Side-chain swaps in an antibody Fv modelled against a cation transporter

The target is a cation transporter from an unclassified Pseudoclavibacter, possibly a single domain of it: MPMTSANTAPSRLRLILHVPDGLPEAAEVQRLRSAVDSLPGVSAAQVRTGHMQLDGTPVVTVDYSSVGPATPVDSLTGILAAIRSILDDRVESISVDQDPAK

The starting Fv, with heavy and light chains each numbered sequentially: VH: EVQLVESGGGLVQPGGSLRLSCAASGFILILYNMHWVRQAPGKGLEWVAKILTFDGKTYYADSVKGRFTISADTSKNTAYLQMNSLRAEDTAVYYCSREIVIDFVPALAYWGQGTLVTVSS VL: DIQMTQSPSSLSASVGDRVTITCRASQDIKNYLAWYQQKPGKAPKLLIYSASRLQSGVPSRFSGSRSGTDFTLTISSLQPEDFATYYCQQSGFFSPSTFGQGTKVEIK

The two are predicted to dock like this:
């Protein structure tokens, strides 16, 4: 059972997906966004591609908020399943951003 | 309240092994990357290792690569540093630290008080 | 590997002085730099993140700036509690991190 902070739950999360073999095509990006946005308790899903400013690392970002009684943490399992279903083994690693702008 | 408590430090002979623990409370470990940073007596900070806790990917300083393993057990809300083949130059206070990320930029906002590892014949 | 060269290694200053500490990155790291303060026997404390943004609870006499690969921590009017060692750190997500060597600020 994960420990939760009573005072500091994030309201929106960004997953930063390292895709070393190159950016997915627009159709894959759109399918991932649709899959994430369809998950229970998820709102305002955005999926983008780009490169990290620091070192040019190719990434996909998945931003989302929660609706109703859910928190963004409640949706992580479903979001990971969507990522695996659509991007397969192309994601080498994932970092979490707890205070994404915009 | 975010708290990090390191444990497992002690005296060990060269070539020996130790496992450090970093017990976390006040936050969900899977959401936050975790780091180990060490400081030899009278010396500066040296970054040692990090784990991207969400999927388990790890990174190491060259000085410890192949000898140290960072890990996390999200069910216990605890990060670990397994240290093998210890050398005298590994003598240091070892801190665990929780990263916070704000709009793509990480920083080490939370630190434990450290645990001393002494590697001596 | 990205190397962080911090200078000076130590300095002596009086209360009220303006203190400037610099870090130079071996390559362009954009704003992926943080500054930390450490007092003897204590864990480091985050002062500045994202090169120039002040961490909550840190006095406004601390500021950070970037010019290319050169980063500066400034203490506008040194206070007795500011005698400490200061470190810069570069960090991204998908690569190792590094600290500068540290700058010890001592009372004159």
């Amino acid at each position: 059972m994960p420990m939760t902070s009573a005072n500091t739950a994030p309201s929106r999360l960004r997953l930063i997906l390292h895709v070393p073999d190159g950016l997915p095509e627009a159709a894959e990006v759109q399918r991932l966004r649709s899959a994430v946005d369809s998950l229970p308790g998820v709102s305002a899903a955005q999926v983008r591609t780009g490169h990290m400013q620091l070192d040019g690392t190719p990434v996909v970002t998945v931003d989302y908020s929660s609706v109703g009684p859910a928190t963004p943490v409640d949706s992580l399992t479903g979001i990971l399943a969507a990522i695996r279903s659509i991007l397969d083994d192309r994601v080498e690693s994932i970092s979490v951003d707890q205070d994404p702008a915009k | 309240e975010v708290q990090l408590v390191e444990s497992g430090g002690g005296l060990v002979q060269p070539g020996g092994s130790l496992r450090l623990s970093c017990a976390a409370s006040g936050f969900i470990l899977i959401l936050y990357n975790m780091h180990w940073v060490r400081q030899a007596p009278g010396k500066g900070l040296e970054w040692v290792a990090k784990i991207l806790t969400f999927d388990g990917k790890t990174y190491y300083a060259d000085s410890v690569k192949g000898r140290f393993t960072i890990s996390a057990d999200t069910s216990k809300n605890t990060a670990y540093l397994q240290m093998n083949s210890l050398r005298a130059e590994d003598t240091a206070v070892y801190y665990c630290s929780r990263e916070i990320v704000i709009d793509f930029v990480p920083a080490l906002a939370y630190w434990g008080q450290g645990t001393l590892v002494t590697v001596s014949s | 590997d990205i190397q962080m060269t911090q200078s000076p290694s130590s300095l002596s200053a009086s209360v009220g002085d303006r203190v400037t500490i610099t870090c130079r990155a071996s390559q362009d790291i954009k704003n992926y730099l943080a500054w930390y303060q450490q007092k003897p026997g204590k864990a480091p404390k985050l002062l500045i993140y994202s090169a120039s943004r002040l961490q909550s609870g840190v006095p406004s006499r601390f500021s950070g700036s970037r010019s290319g690969t050169d980063f500066t921590l400034t203490i506008s009017s040194l206070q007795p509690e500011d005698f400490a060692t200061y470190y810069c750190q570069q960090s991204g997500f998908f690569s190792p991190s590094t600290f500068g060597q540290g700058t010890k600020v001592e009372i004159k």

All structures and binding outcomes here are computed predictions, and none is a measurement.

1. On the model's reading, heavy I100S with heavy V101L is a large loss for binding. In the starting design, these CDR-H3 residues meet the end of a target strand: Ile100 grazes target Gln98, while Val101 rests on target Asp97 and pairs its backbone with target Gln98 and Asp99. The variant has no reliable pose, and neither swap can be blamed alone.

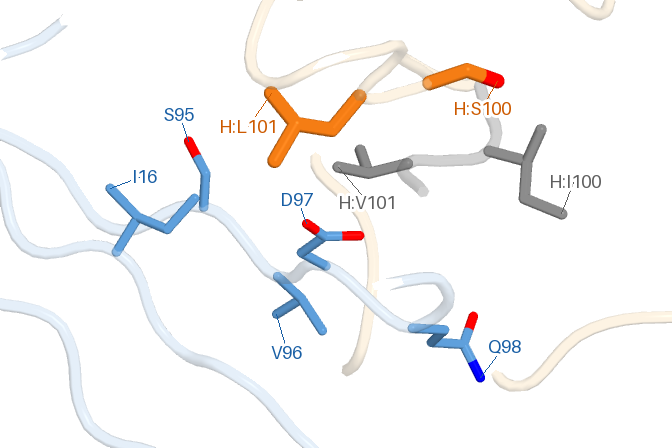
Heavy V101L and I100S near target Asp97 and Gln98, with old side chains gray, new ones orange and target residues blue. Only one of the repeated predictions is pictured each time, with dashes for its possible hydrogen bonds; the description keeps to bonds found in a majority of the models.

2. Given heavy N33L, the Fv is predicted to bind far worse. Asn33, in CDR-H1, hydrogen-bonds to target Ser95. Leucine is similar in size but cannot make that bond, which may explain why no dependable pose emerges.

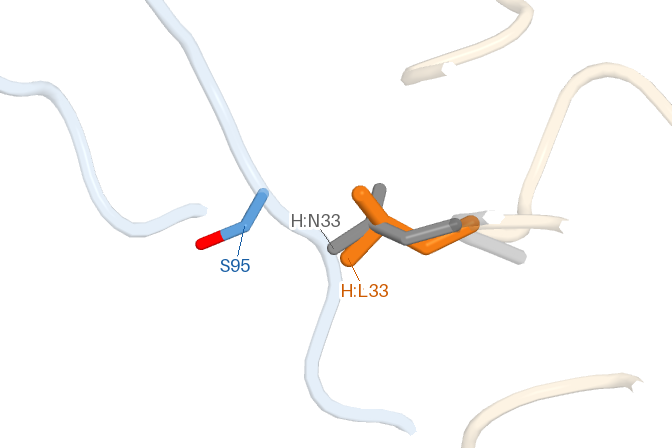
Heavy N33L beside target Ser95.

3. The predicted consequence of heavy F54W is roughly preserved binding. Phe54, in CDR-H2, lies against a hydrophobic patch of target Leu15, Leu76, Leu80, Ile94 and Val96. In a shifted pose, tryptophan retains target Leu80 and Ile94 and hydrogen-bonds to the backbone of target Val91, while heavy Leu31 moves onto the patch. Gains and losses seem to balance, and the starting design remains the current lead.

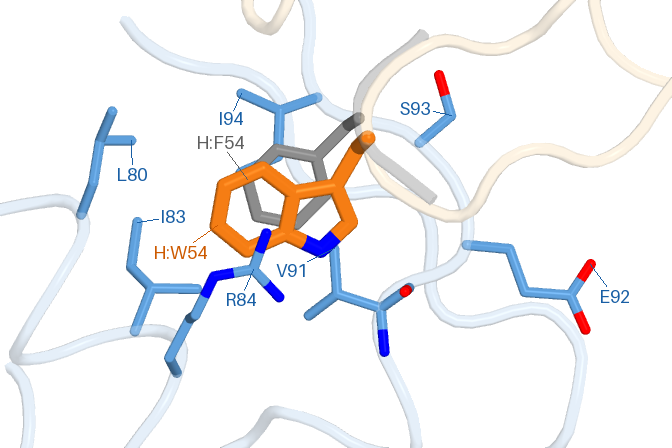
Heavy F54W near target Leu80, Arg84, Val91 and Ile94, with the old binder laid onto the new pose.

4. Engineered into the current lead, light F94Y loosens predicted binding. Phe94, in CDR-L3, covers target Ile16, His18, Thr57, Ser93 and Ser95. Tyrosine instead contacts target Asp55, the pose shifts, and heavy Asn33 loses its hydrogen bond. The original site may have no room for an added hydroxyl.

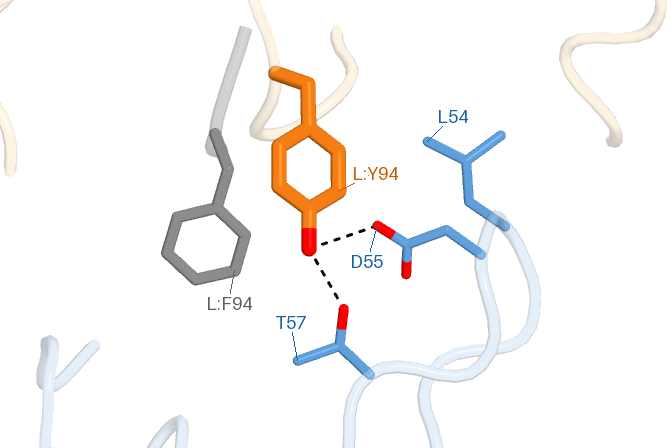
Light F94Y near target Leu54, Asp55 and Thr57, with the old binder laid onto the new pose.

5. As modelled, heavy I28T with heavy K57I is a loss for binding. Threonine gives up the contact of Ile28 with target Val73. Isoleucine still touches target Glu92 but cannot form the salt bridge that Lys57 makes there, and the pose moves. Either loss could be responsible.

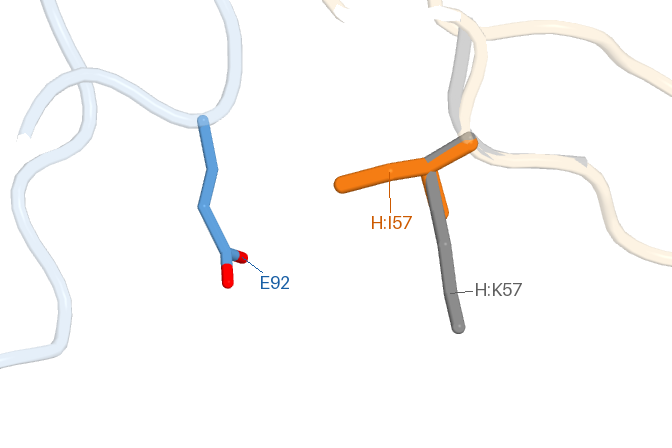
Heavy K57I beside target Glu92, with the old binder laid onto the new pose.

6. With light G92Y, the Fv is expected to bind worse. Gly92, in CDR-L3, only brushes target Leu54, whereas tyrosine lies against target Met52, Leu54 and Asp55 and hydrogen-bonds to the last. Light Ile29 leaves target Leu54, however, and light Phe94 leaves target Ser95. The added bulk may disturb its neighbours, or the loop may need glycine's flexibility.

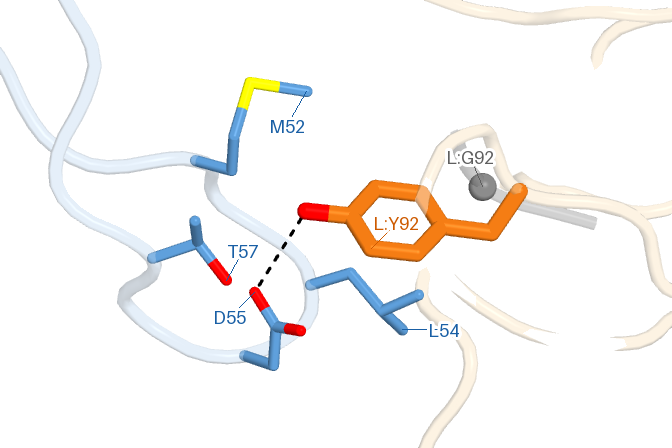
Light G92Y near target Met52, Leu54, Asp55 and Thr57.

7. The computed consequence of heavy D55E with light D28Y is greatly weakened binding. Heavy Asp55 sits against target Ser93 and Ile94 and hydrogen-bonds to the Ile94 backbone, while light Asp28 scarcely reaches target Leu54. The variant finds no convincing pose. A longer acid might misplace the hydrogen bond, but the two swaps cannot be separated.

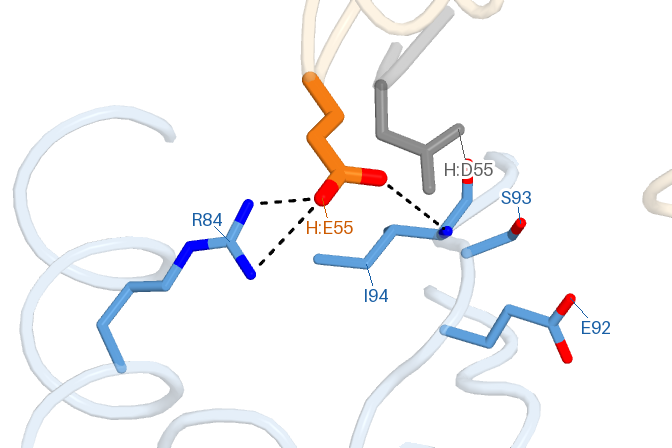
Heavy D55E near target Arg84, Glu92, Ser93 and Ile94.

8. Introduced into the current lead, heavy L52T weakens predicted binding. Leu52, in CDR-H2, lightly touches target Ser93 and Ile94. Threonine settles against target Ser93, but heavy Asn33 loses its hydrogen bond, and heavy Asp55 and Lys57 lose packing along the same strand. A small polar residue may support these neighbours less well.

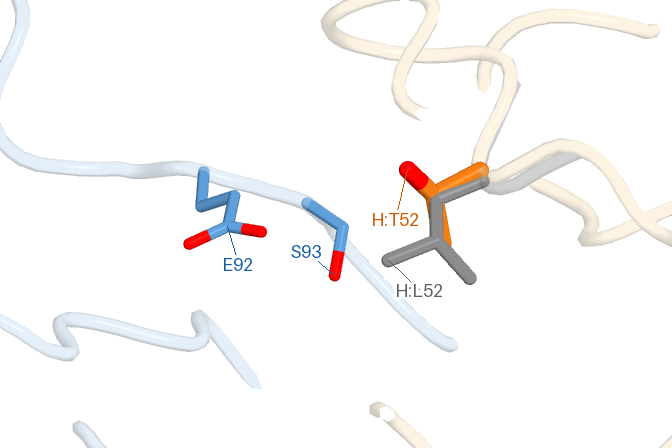
Heavy L52T near target Glu92 and Ser93, with the old binder laid onto the new pose.

9. By prediction, light S95R makes little difference to binding. Light Ser95, in CDR-L3, has no lasting target contact. Arginine reaches target Leu54 but forms no salt bridge, and this loop contact apparently adds little. The swap is not kept.

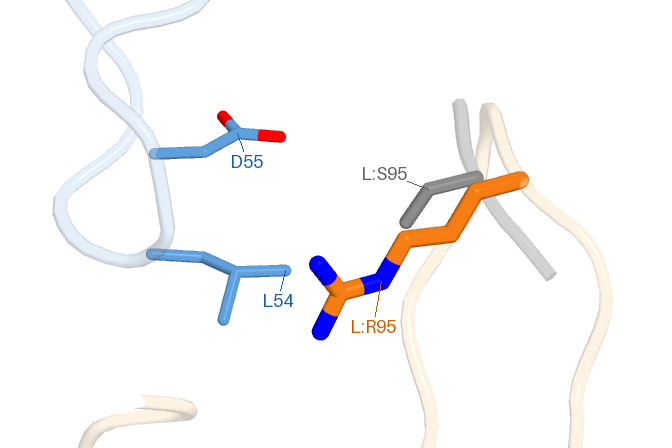
Light S95R near target Leu54 and Asp55.

10. Given heavy F27Y and heavy D103G, the Fv is expected to bind much as before. Neither residue at position 27 holds a steady contact. Asp103, in CDR-H3, forms a salt bridge with target Arg14 and backbone hydrogen bonds with target Asp97 and Asp99, whereas glycine merely skims Asp99. Because Asp103 also sits near the like charge of target Asp97, relief from repulsion may offset the lost bonds. Neither swap is retained.

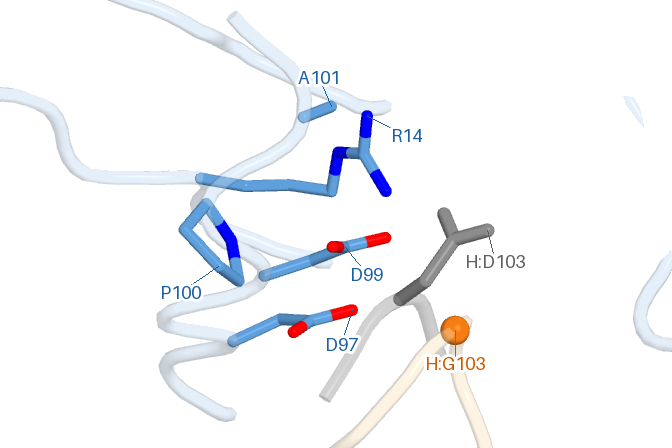
Heavy D103G near target Arg14, Asp97 and Asp99.

11. The expected consequence of heavy N33F with light D28N is weakened binding. Light residue 28 grazes target Leu54 before and after. Phenylalanine gives up the hydrogen bond to target Ser95, makes only glancing contact with that strand, and the pose shifts. Although the swaps are paired, the result agrees with N33L in suggesting a need for a polar residue here.

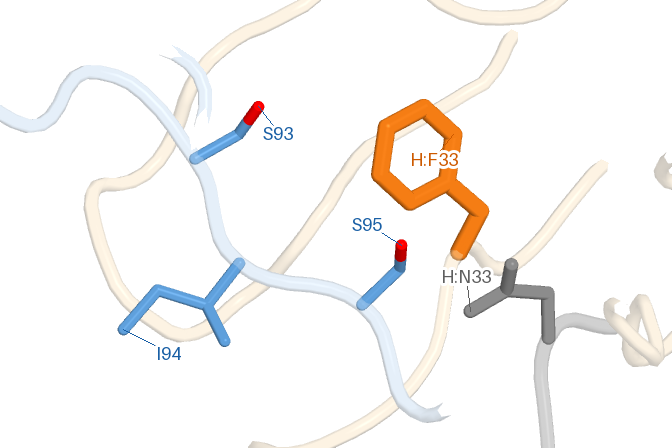
Heavy N33F near target Ser93, Ile94 and Ser95.

12. Placed in the current lead, heavy F54D sharply loosens predicted binding. A small charged group replaces the ring that covers the target's hydrophobic patch, and no credible pose results. Since tryptophan is tolerated, the site appears to need a large, mostly nonpolar side chain.

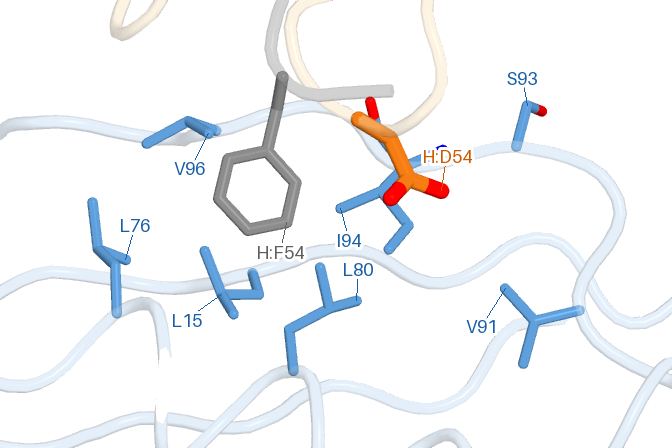
Heavy F54D near target Leu15, Leu76, Leu80, Ile94 and Val96, with the variant laid onto the earlier design's pose.

13. In the model, heavy G26L is about neutral for binding. Gly26, in CDR-H1, has no stable contact, while leucine touches target Met1 and heavy Val101 loses a backbone hydrogen bond to target Gln98. A contact at the very tip of the chain is plausibly worth little, and glycine stays.

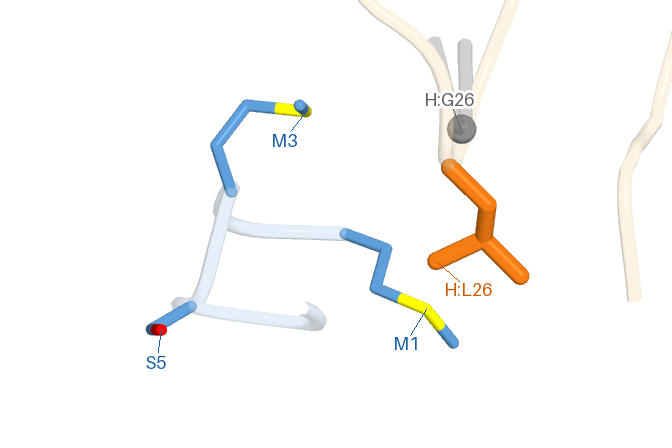
Heavy G26L near target Met1, Met3 and Ser5.

14. With heavy I28Y and light K30A, the Fv is predicted to bind better. Tyrosine keeps the isoleucine's contact with target Val73 and extends over target Asn7, Thr8 and Ala9. Nearby, heavy Gly26 pairs its backbone with target Thr8, and heavy Ile30 gains target Leu76. In CDR-L1, alanine rests on target Gln53, which lysine only grazes. The ring may help secure the target's N-terminal loop, though the credit cannot be divided. Both swaps enter the current lead.

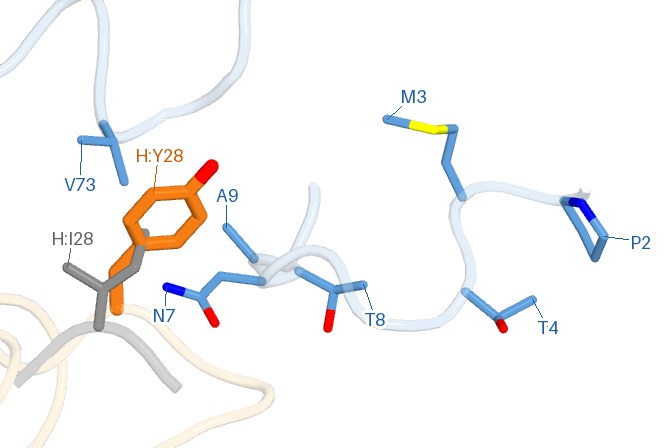
Heavy I28Y near target Asn7, Thr8, Ala9 and Val73.

15. The modelled consequence of heavy K57R is greatly weakened binding. Arginine keeps the charge and still touches target Glu92, but loses both the salt bridge and the contact with target Ser93. The bond between heavy Gly26 and target Thr8 also disappears. Lysine's geometry seems to matter, although the contacts do not fully explain so large a drop.

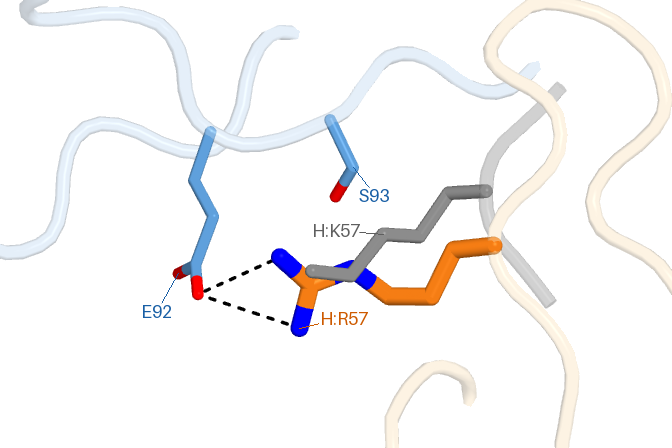
Heavy K57R near target Glu92 and Ser93.

16. Built into the current lead, heavy F104A loosens predicted binding. Phe104, in CDR-H3, lies across target Arg14, Ile16, Met52 and Thr61. Alanine keeps the backbone hydrogen bond to target Asp97 but none of that packing, so the ring's coverage probably accounts for the difference.

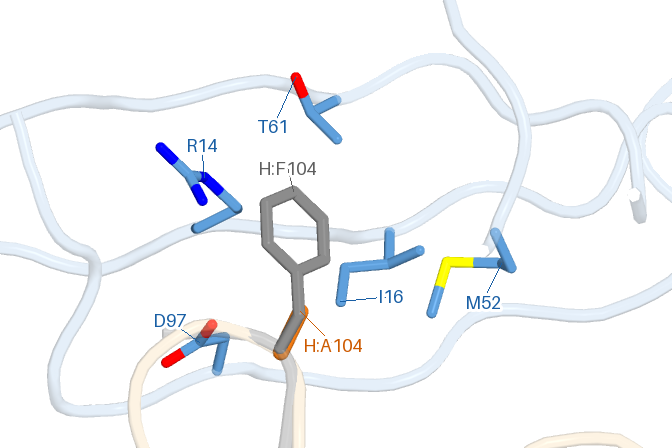
Heavy F104A near target Arg14, Ile16, Met52, Thr61 and Asp97.

17. As computed, heavy L52F is a gain for binding. Where leucine makes only light contact, phenylalanine lies along target Ser93, Ile94 and Ser95. Light Phe94 exchanges target Ser95 for Val59, and light Ile29 leaves target Leu54. Taken with L52T, this suggests a space that a broad nonpolar ring fills better than a smaller residue. The swap joins the current lead.

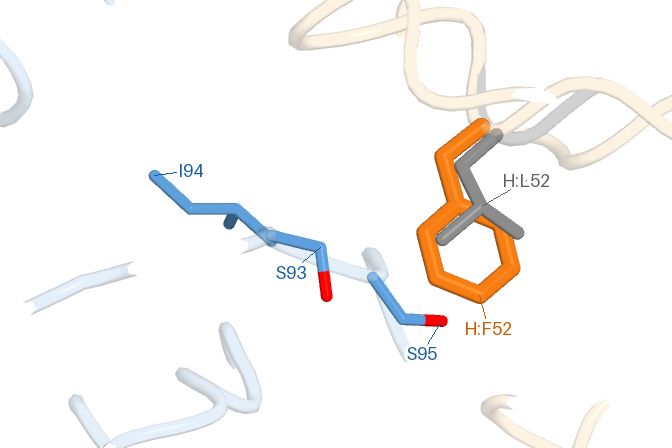
Heavy L52F near target Ser93, Ile94 and Ser95.

18. Given heavy Y28G, the Fv is predicted to bind worse. Glycine loses the tyrosine's contacts with target Asn7, Thr8, Ala9 and Val73, and the backbone hydrogen bonds from heavy Gly26 and Phe27 to that loop go too. This supports the idea that the ring holds the loop in place, and tyrosine is retained.

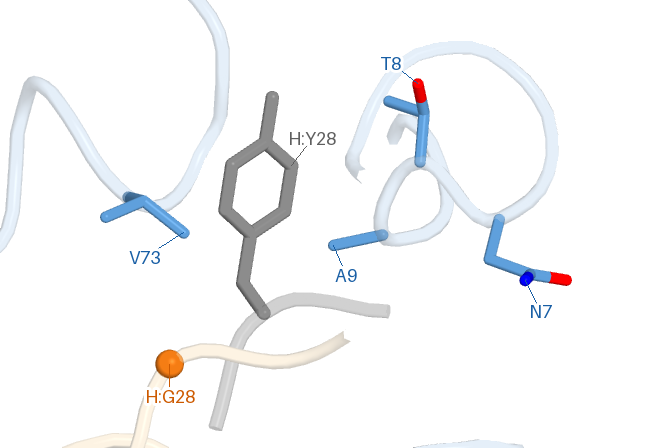
Heavy Y28G near target Asn7, Thr8, Ala9 and Val73.

The best design overall is variant 17, which carries heavy I28Y, heavy L52F and light K30A. Its interface is confidently modelled, and it is predicted to bind far better than the starting Fv.

Its sequence is: VH: EVQLVESGGGLVQPGGSLRLSCAASGFYLILYNMHWVRQAPGKGLEWVAKIFTFDGKTYYADSVKGRFTISADTSKNTAYLQMNSLRAEDTAVYYCSREIVIDFVPALAYWGQGTLVTVSS VL: DIQMTQSPSSLSASVGDRVTITCRASQDIANYLAWYQQKPGKAPKLLIYSASRLQSGVPSRFSGSRSGTDFTLTISSLQPEDFATYYCQQSGFFSPSTFGQGTKVEIK

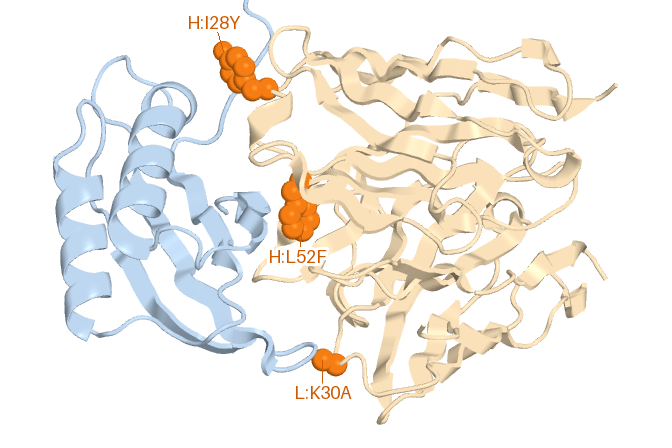
The final complex, with the target pale blue, the binder pale orange and side chains that differ from the start as orange spheres.

The predictions favor a binder that combines aromatic packing with precisely placed polar groups around the target strand from Glu92 to Asp97. Heavy position 54 needs a large aromatic for the patch around target Leu80 and Ile94. Phenylalanine is preferred at heavy 52 along the strand, and at heavy 104 and light 94 on the surface around target Ile16. Tyrosine at heavy 28 extends the interface to the target's N-terminal loop. The favored polar partners are heavy Asn33 for target Ser95 and heavy Lys57 for target Glu92. Heavy Asp55, Ile100 and Val101 are best left alone, though the evidence comes only from paired swaps, while the salt bridge of heavy Asp103 appears dispensable.

The predictions disfavor aspartate on the hydrophobic patch, nonpolar residues at heavy 33, small residues at heavy 28, 52 or 104, and tyrosine at light 92. Even conservative swaps, such as heavy K57R and light F94Y, are costly in the model, and new peripheral contacts from heavy 26 or light 95 bring no clear predicted benefit.